Client: My target is a bacterial RNA-binding S4 domain-containing protein: MESTRVDRWLWAVRLTKTRSDAAAACKGGHVRVNDRPAKAATSVSPGDEVRARVGDKTKVVEVVRVIQKRVGAADAATCFIDRTPAPPPEAAIPVARRDRGAGRPTKRERRVLDKFRTGQL

My starting design is an 82-residue minibinder: HMSIDKALEILLEVLLNELRAAKSPEEMIKAYRDAVEAILYDAEDRGDDSRSFRRKVRRGLRRLRRILRRELREFLRRARRQ

Folding the sequences together gives this model.
């Protein structure tokens, strides 16, 4: 029965590129959890519905799994069910290509996280 | 794409709001740590190794710490009056 912040979750499952993009979406009123406006720190749990506008696209997803750290695209896809309405085929614009990346932290990211863990405030 | 400067401003504003809504020093420290982690992940995502970029990130981290110390000091001061 875990939960996490919606801004962290949006980034962790790759619905935003960066943590600050997710925070900006919340601050701008573009994120709803269970049809209610969400703040960056609003909790999400499995079964919650998240509606988020990111760039020009609106995504509607159901949370399947809560994770705390960003994962690769394949693993991220297992964390939610995409319920976003599709546009009509005749009006469709070519689909943007997806990034493929490892879900594990890089050596650089690990080094940075270790500095944080040493308790610098 | 959002600049690191704009990202820092957003995360500072979010942190300040969360610190002022916090009900305990533990909640304040948790909000601070999340903001620090957010900046560090954003910095790693950009892949910029330049000295000027690293200075901006370090300055942002110092601003986060300074805001935490100020707000925590004020929180503790108010708690003593009660």
């Amino acid at each position: 029965m875990e939960s996490t912040r919606v801004d962290r979750w949006l980034w962790a499952v790759r619905l935003t590129k960066t943590r600050s993009d997710a925070a900006a979406a919340c601050k701008g009123g573009h994120v709803r959890v269970n049809d209610r406006p969400a703040k960056a720190a609003t909790s999400v749990s499995p079964g919650d519905e998240v509606r988020a506008r990111v760039g020009d696209k609106t995504k509607v997803v159901e949370v399947v799994r809560v994770i705390q750290k960003r994962v690769g695209a394949a693993d991220a896809a297992t964390c939610f069910i995409d319920r976003t309405p599709a546009p009509p085929p005749e009006a469709a614009i070519p689909v943007a290509r997806r990034d493929r990346g490892a879900g594990r932290p890089t050596k650089r990211e690990r080094r940075v996280l270790d500095k944080f863990r040493t308790g610098q405030l | 794409h959002m600049s690191i400067d704009k990202a820092l401003e957003i995360l500072l504003e979010v942190l300040l709001n969360e610190l002022r809504a916090a009900k305990s020093p533990e909640e304040m420290i948790k909000a601070y740590r999340d903001a620090v982690e957010a900046i560090l992940y954003d910095a790693e995502d950009r892949g910029d190794d330049s000295r000027s970029f690293r200075r901006k990130v370090r300055r942002g981290l110092r601003r986060l710490r300074r805001i935490l110390r100020r707000e925590l000091r004020e929180f503790l001061r108010r708690a003593r009056r009660q």

What is the site like?

Consultant: It is rich in positive charge. Target helices supply D7, R8, W11, R19, S20, D21, A23, A24 and K27, and loops add R5, K17, T18, A40, A41, K69 and R70. Every structure and outcome here is computed, with nothing measured in a lab. Each mutant is compared with the working design, the best one so far.

Client: The first mutant has I10M and E37Q. Binder I10 rests on target A23 and A24, and binder E37 forms a salt bridge with target R8. What do you predict for engagement?

Consultant: Probably far weaker engagement, with no reliable placement on the target, so the start remains the working design. Losing the salt bridge may matter, but the two changes can't be separated.

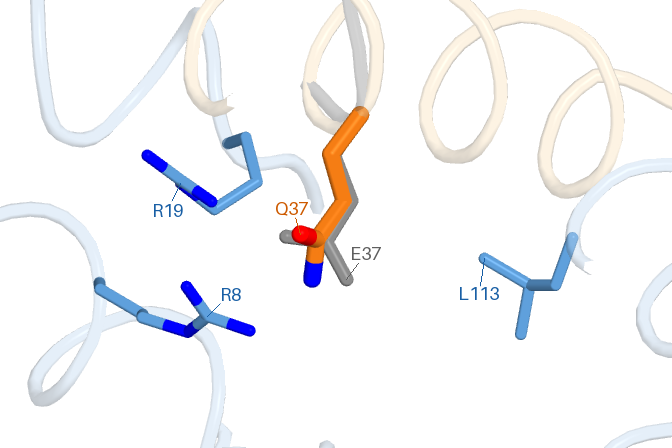
E37Q overlaid on the earlier pose near target R8 and R19, with the old side chain gray, the new one orange and target residues blue. The close-ups each come from a single predicted structure, whose polar contacts are dashed; only those that persist from model to model count as bonds in the text.

Client: Binder H1, Y32 and A38 touch target K17, L121 and R19, respectively. Do H1E, Y32S and A38Y sacrifice predicted binding strength?

Consultant: Yes, a great deal, and no convincing complex is predicted. One possibility is that tyrosine is too bulky beside target R19.

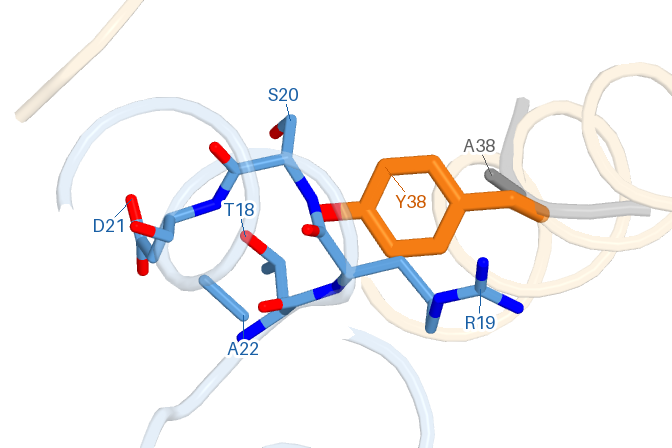
A38Y overlaid near target T18, R19 and S20.

Client: Binder D34 forms salt bridges with target R5, R8 and R19, close to the like-charged target D7. After D34N, how well does it bind?

Consultant: Probably far less well, and its position becomes uncertain. Asparagine is similar in size but neutral, which suggests that attraction to the arginines outweighs any repulsion from target D7.

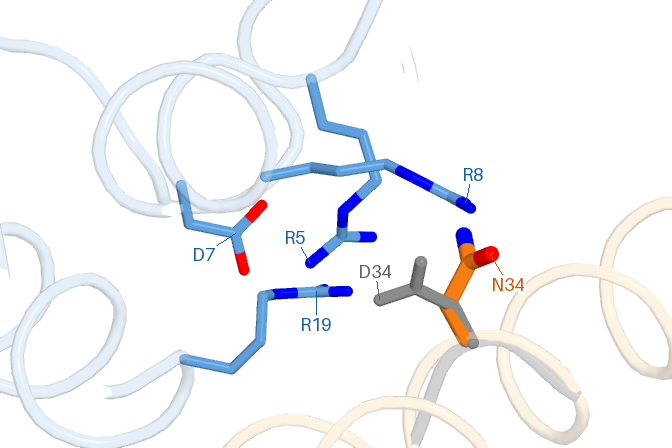
D34N overlaid among target R5, D7, R8 and R19.

Client: How would D34H, at that arginine cluster, affect engagement together with Y41W? Binder Y41 lies against target W11.

Consultant: They greatly weaken predicted engagement, leaving no dependable pose. Histidine also lacks the negative charge, which could be explanation enough, so tryptophan's own effect is unknown.

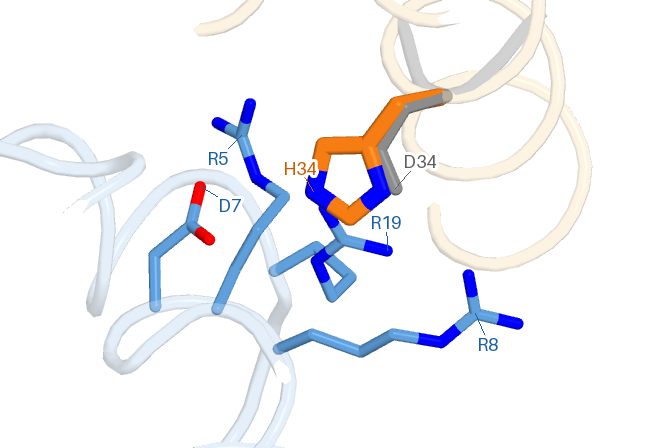
D34H overlaid among target R5, D7, R8 and R19.

Client: Binder E13 pairs with target K27, and binder Y41 touches target W11. Do E13K and Y41Q reduce the hold on the target?

Consultant: Yes, the predicted hold falls sharply, with no clear docking position. A lysine facing target K27 plausibly turns attraction into repulsion, and losing the aromatic ring may add to the cost.

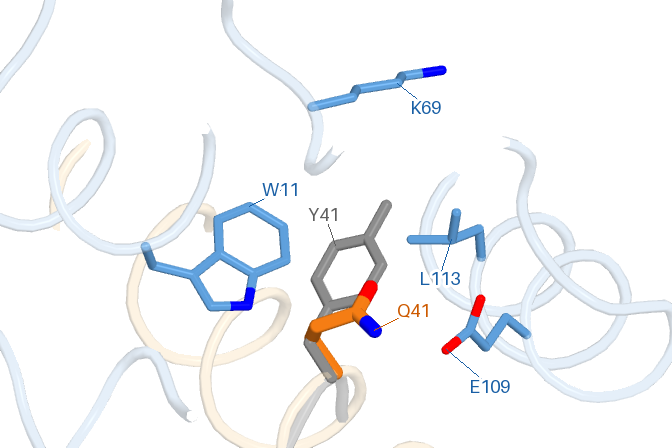
Y41Q overlaid near target W11 and K69.

Client: Binder A38 touches target R19, and binder D49 pairs with target R108. Predict the consequence of A38R with D49W.

Consultant: Probably much weaker engagement, with the binder's placement unresolved. The mutant puts a long, positive side chain beside an arginine and removes a salt bridge, and either could be responsible.

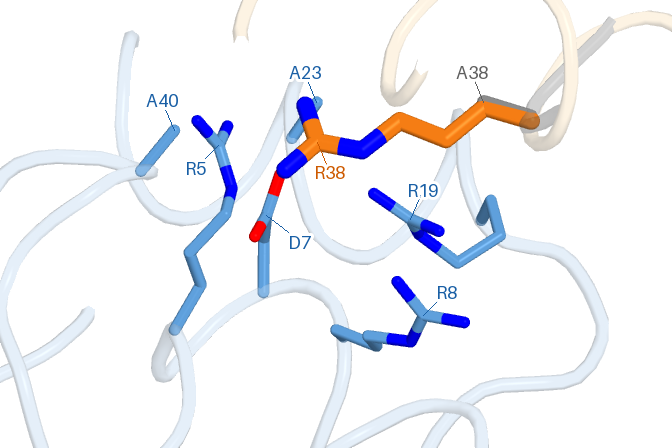
A38R overlaid near target R5, R8 and R19.

Client: Binder E13 and E18 pair with target K27 and R5, while binder V36 touches target F116. Do E13F, E18R and V36M sacrifice strength?

Consultant: Yes, predicted strength drops steeply, and no trustworthy pose emerges. Removing one acid and reversing the charge of another probably suits this basic surface poorly.

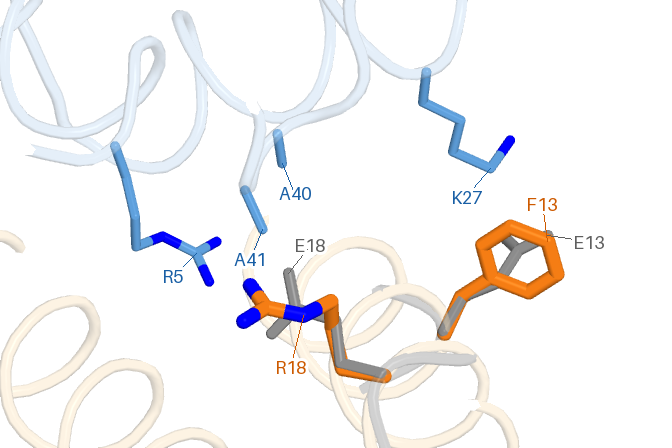
E18R and E13F overlaid near target R5 and K27.

Client: Binder A38 sits against target R19, and binder E44 against target E109. After A38S and E44D, how well does it bind?

Consultant: Probably far better, and this becomes the working design. Binder S38 hydrogen-bonds to target R19, while binder D44 has no steady partner. Binder D42 also settles against target S20, and binder D45 pairs with target K17 and touches target T18. The gain could come from these contacts, or from drawing an acid back from target E109.

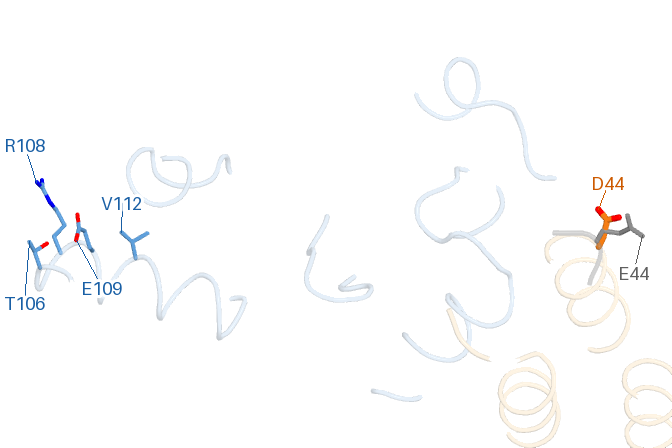
E44D near target R108, E109 and V112.

Client: How would E18D, D42Y and D45Q alter engagement? Binder E18 meets target R5 and A41, and binder D45 meets target K17 and T18. Binder D42 hydrogen-bonds to target S20 and the backbone of target R19 and S20.

Consultant: They weaken predicted engagement severely, giving no credible complex. Tyrosine probably can't reproduce aspartate's close backbone bonds, though the other changes may contribute.

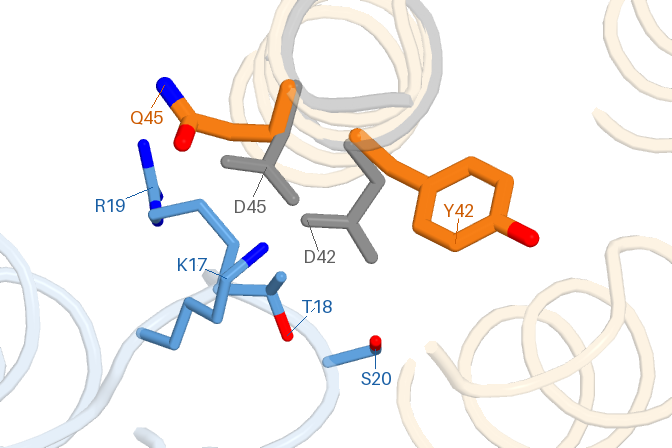
D42Y and D45Q overlaid near target K17, T18, R19 and S20.

Client: Do Y41V and D45T reduce the hold? Binder Y41 touches target W11, and binder D45 contacts target K17 and T18.

Consultant: Yes, the expected hold is much reduced, and the pose is uncertain. A ring and a charge both go, and beta-branched residues tend to suit helices poorly, so several causes are possible.

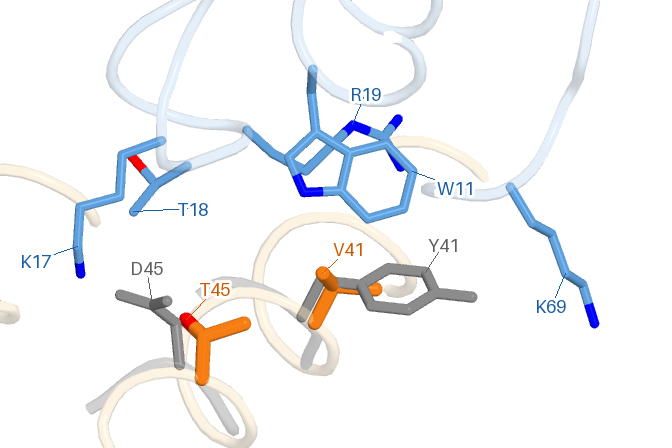
Y41V and D45T overlaid near target W11, K17 and T18.

Client: Predict the consequence of Y41D alone, replacing the ring that lies on target W11.

Consultant: Probably far weaker engagement, without a reliable pose. In this working design, a short acid apparently can't make up for the lost packing.

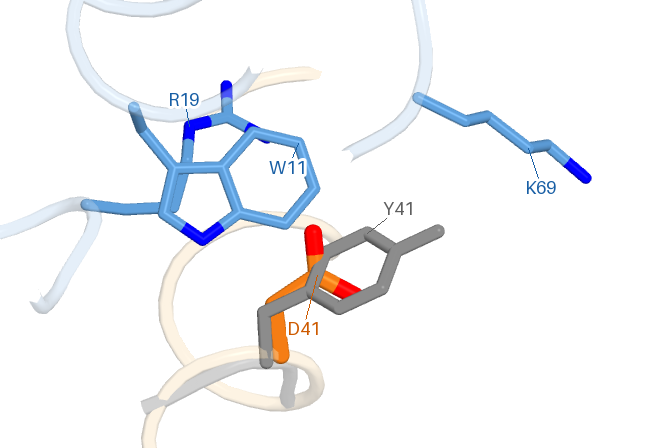
Y41D overlaid near target W11, R19 and K69.

Client: Binder L11 touches target S20, binder E18 pairs with target R5, and binder D42 bonds to target R19 and S20. Do L11Y, E18D and D42E sacrifice strength?

Consultant: Yes, the predicted loss is large, and the docking is doubtful. Every charge is preserved, so side-chain length or bulk is the likelier problem.

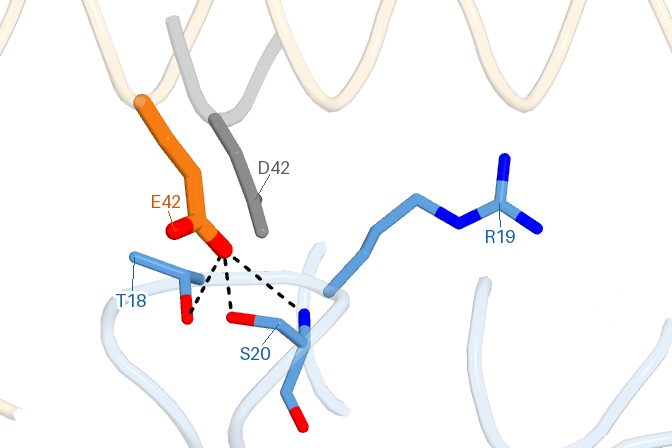
D42E beside target T18, R19 and S20.

Client: After E18F and D42E, at those same contacts with target R5, R19 and S20, how well does it bind?

Consultant: Probably much less well, again with no settled placement. Glutamate may be too long for the backbone bonds, but phenylalanine also gives up a salt bridge.

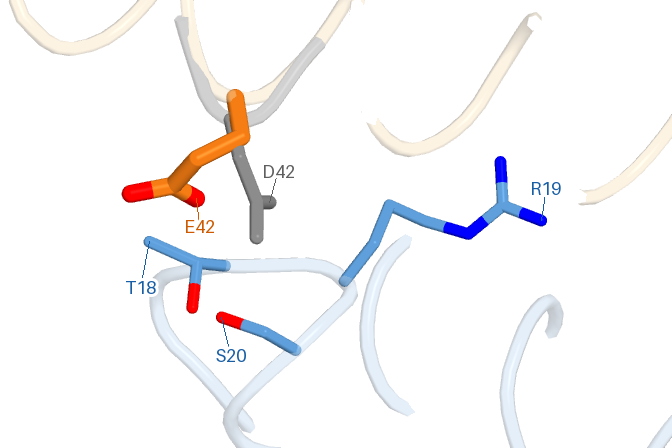
D42E overlaid beside target T18, R19 and S20.

Client: Binder N17 has no consistent target contact. How would N17D affect engagement?

Consultant: It strengthens predicted engagement and joins the working design. Binder D17 forms a salt bridge with target K27, the likely source of the gain, since this is the only change.

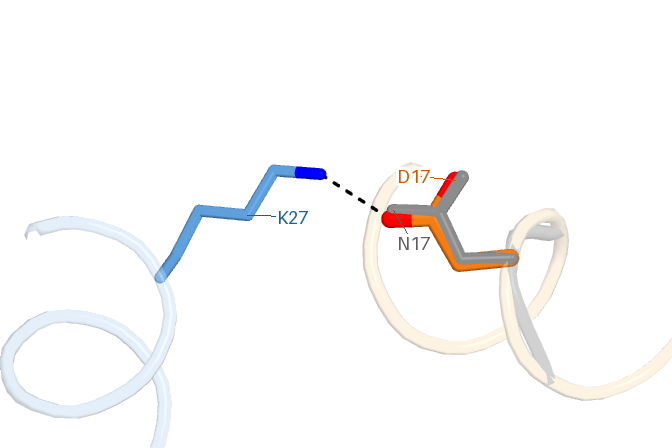
N17D beside target K27, with the old binder laid onto the new pose.

Client: Do E18V, E37D and D42Y reduce the hold? Binder E18 pairs with target R5, binder E37 with target R8 and R19, and binder D42 bonds to target R19 and S20.

Consultant: Yes, the modelled hold is greatly reduced, with no convincing arrangement. Removing two acids and shortening another probably disrupts the polar network.

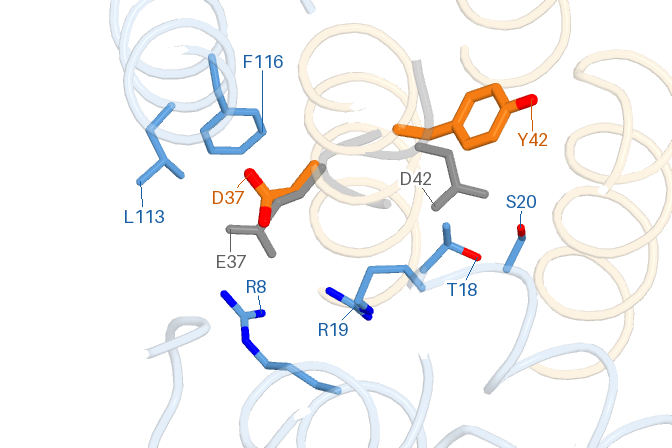
D42Y and E37D overlaid near target R8, R19 and S20.

Client: Binder L11 rests on target S20. What do you predict for L11A?

Consultant: Probably weaker engagement, so leucine stays. Alanine makes no steady contact. Binder V14 gains contact with target K27 and A40, but binder S38 loses its hydrogen bond to target R19, and binder D45 leaves target T18. Leucine's bulk may help seat the helices.

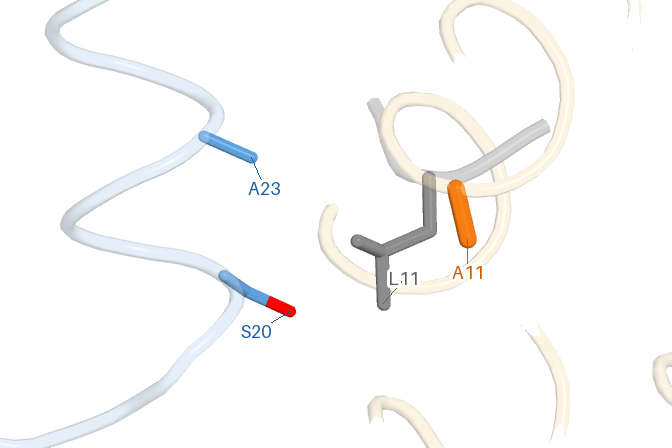
L11A near target S20 and A23.

Client: Binder L40 and D44 have no steady partners, and binder Y41 touches target W11. After L40E, Y41Q and D44L, how well does it bind?

Consultant: Probably less well. Glutamine still touches target W11, but the binder shifts. Binder A7, I10 and L11 gain contact with target S20, K27 and R19, respectively, while binder M2 leaves target S20. Binder D34 loses its salt bridge to target R5, which may explain the decline.

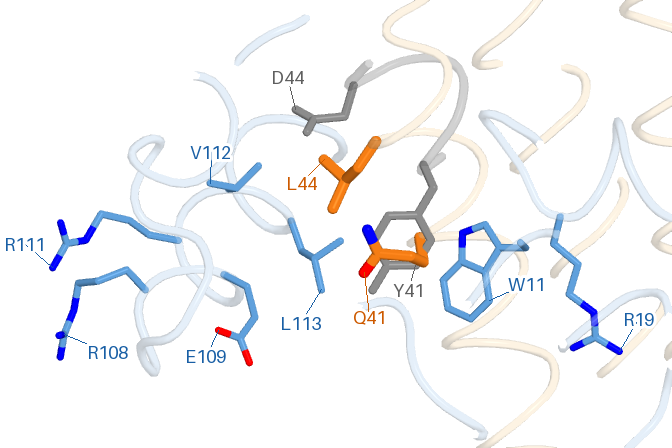
Y41Q and D44L near target W11, R19 and E109.

Client: Binder S38 hydrogen-bonds to target R19, binder Y41 touches target W11, and binder L64 has no steady target contact. Do S38A, Y41E and L64A sacrifice strength?

Consultant: No, predicted strength improves, and all three enter the working design. Binder E41 still touches target W11 and adds salt bridges with target R8, R19 and K69, plausibly the main benefit, though it isn't isolated. Binder A38 rests on target R19, and binder V14 on target K27. Binder D45 trades its salt bridge with target K17 for a hydrogen bond to target W11.

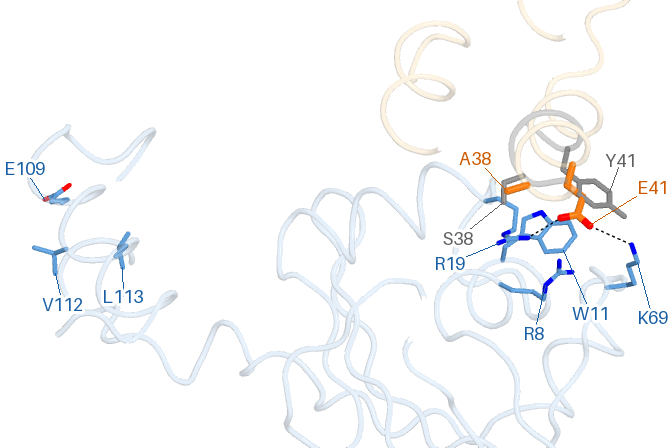
Y41E and S38A near target R8, W11, R19 and K69.

Client: How would E41D affect engagement, shortening the acid that meets target R8, W11, R19 and K69?

Consultant: It leaves predicted engagement about unchanged, so glutamate stays. Aspartate loses the bridge to target R8 but keeps the other partners. Y41D fares far worse in the earlier design, which lacks N17D, S38A and L64A, so aspartate's effect here seems to depend on the rest of the binder.

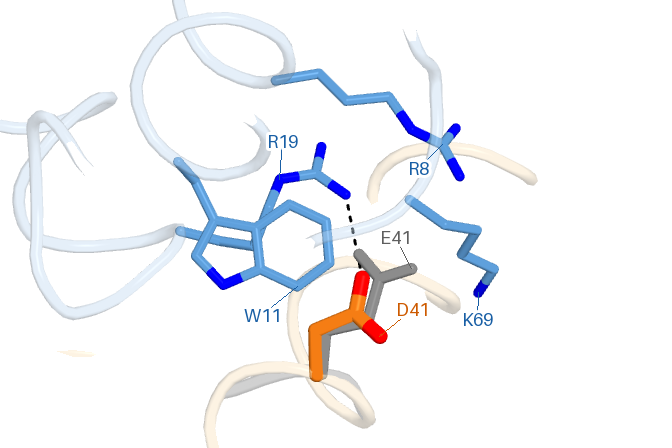
E41D among target R8, W11, R19 and K69.

Client: Which design ranks best overall?

Consultant: The one differing from the start by N17D, Y41E, E44D and L64A. It is predicted to bind far better, with a confidently modelled interface: HMSIDKALEILLEVLLDELRAAKSPEEMIKAYRDAVEAILEDADDRGDDSRSFRRKVRRGLRRARRILRRELREFLRRARRQ

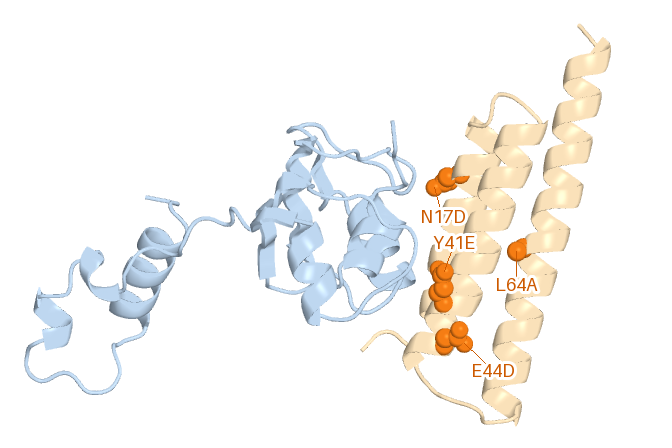
The whole final complex, with the target pale blue, the binder pale orange and side chains that differ from the start as orange spheres.

Client: So what does this target want from a binder?

Consultant: The predictions favor well-placed acids. Binder D34, facing target R5, R8 and R19, has the clearest support, along with binder D17 facing target K27. Binder E18 and E37 add bridges to the arginines, and binder D42 fits the backbone of target R19 and S20, although these three are only changed alongside others. In the final setting, binder position 41 takes either acid beside target W11, R19 and K69.

They also favor leucine at binder position 11 against target S20, with binder I10 packing nearby, and a small residue, alanine or serine, at binder position 38. They argue against neutralizing binder D34 or trimming binder L11. Less directly, they disfavor resizing binder D42, crowding target R19 with a bulky side chain, or pointing positive charges at this basic surface.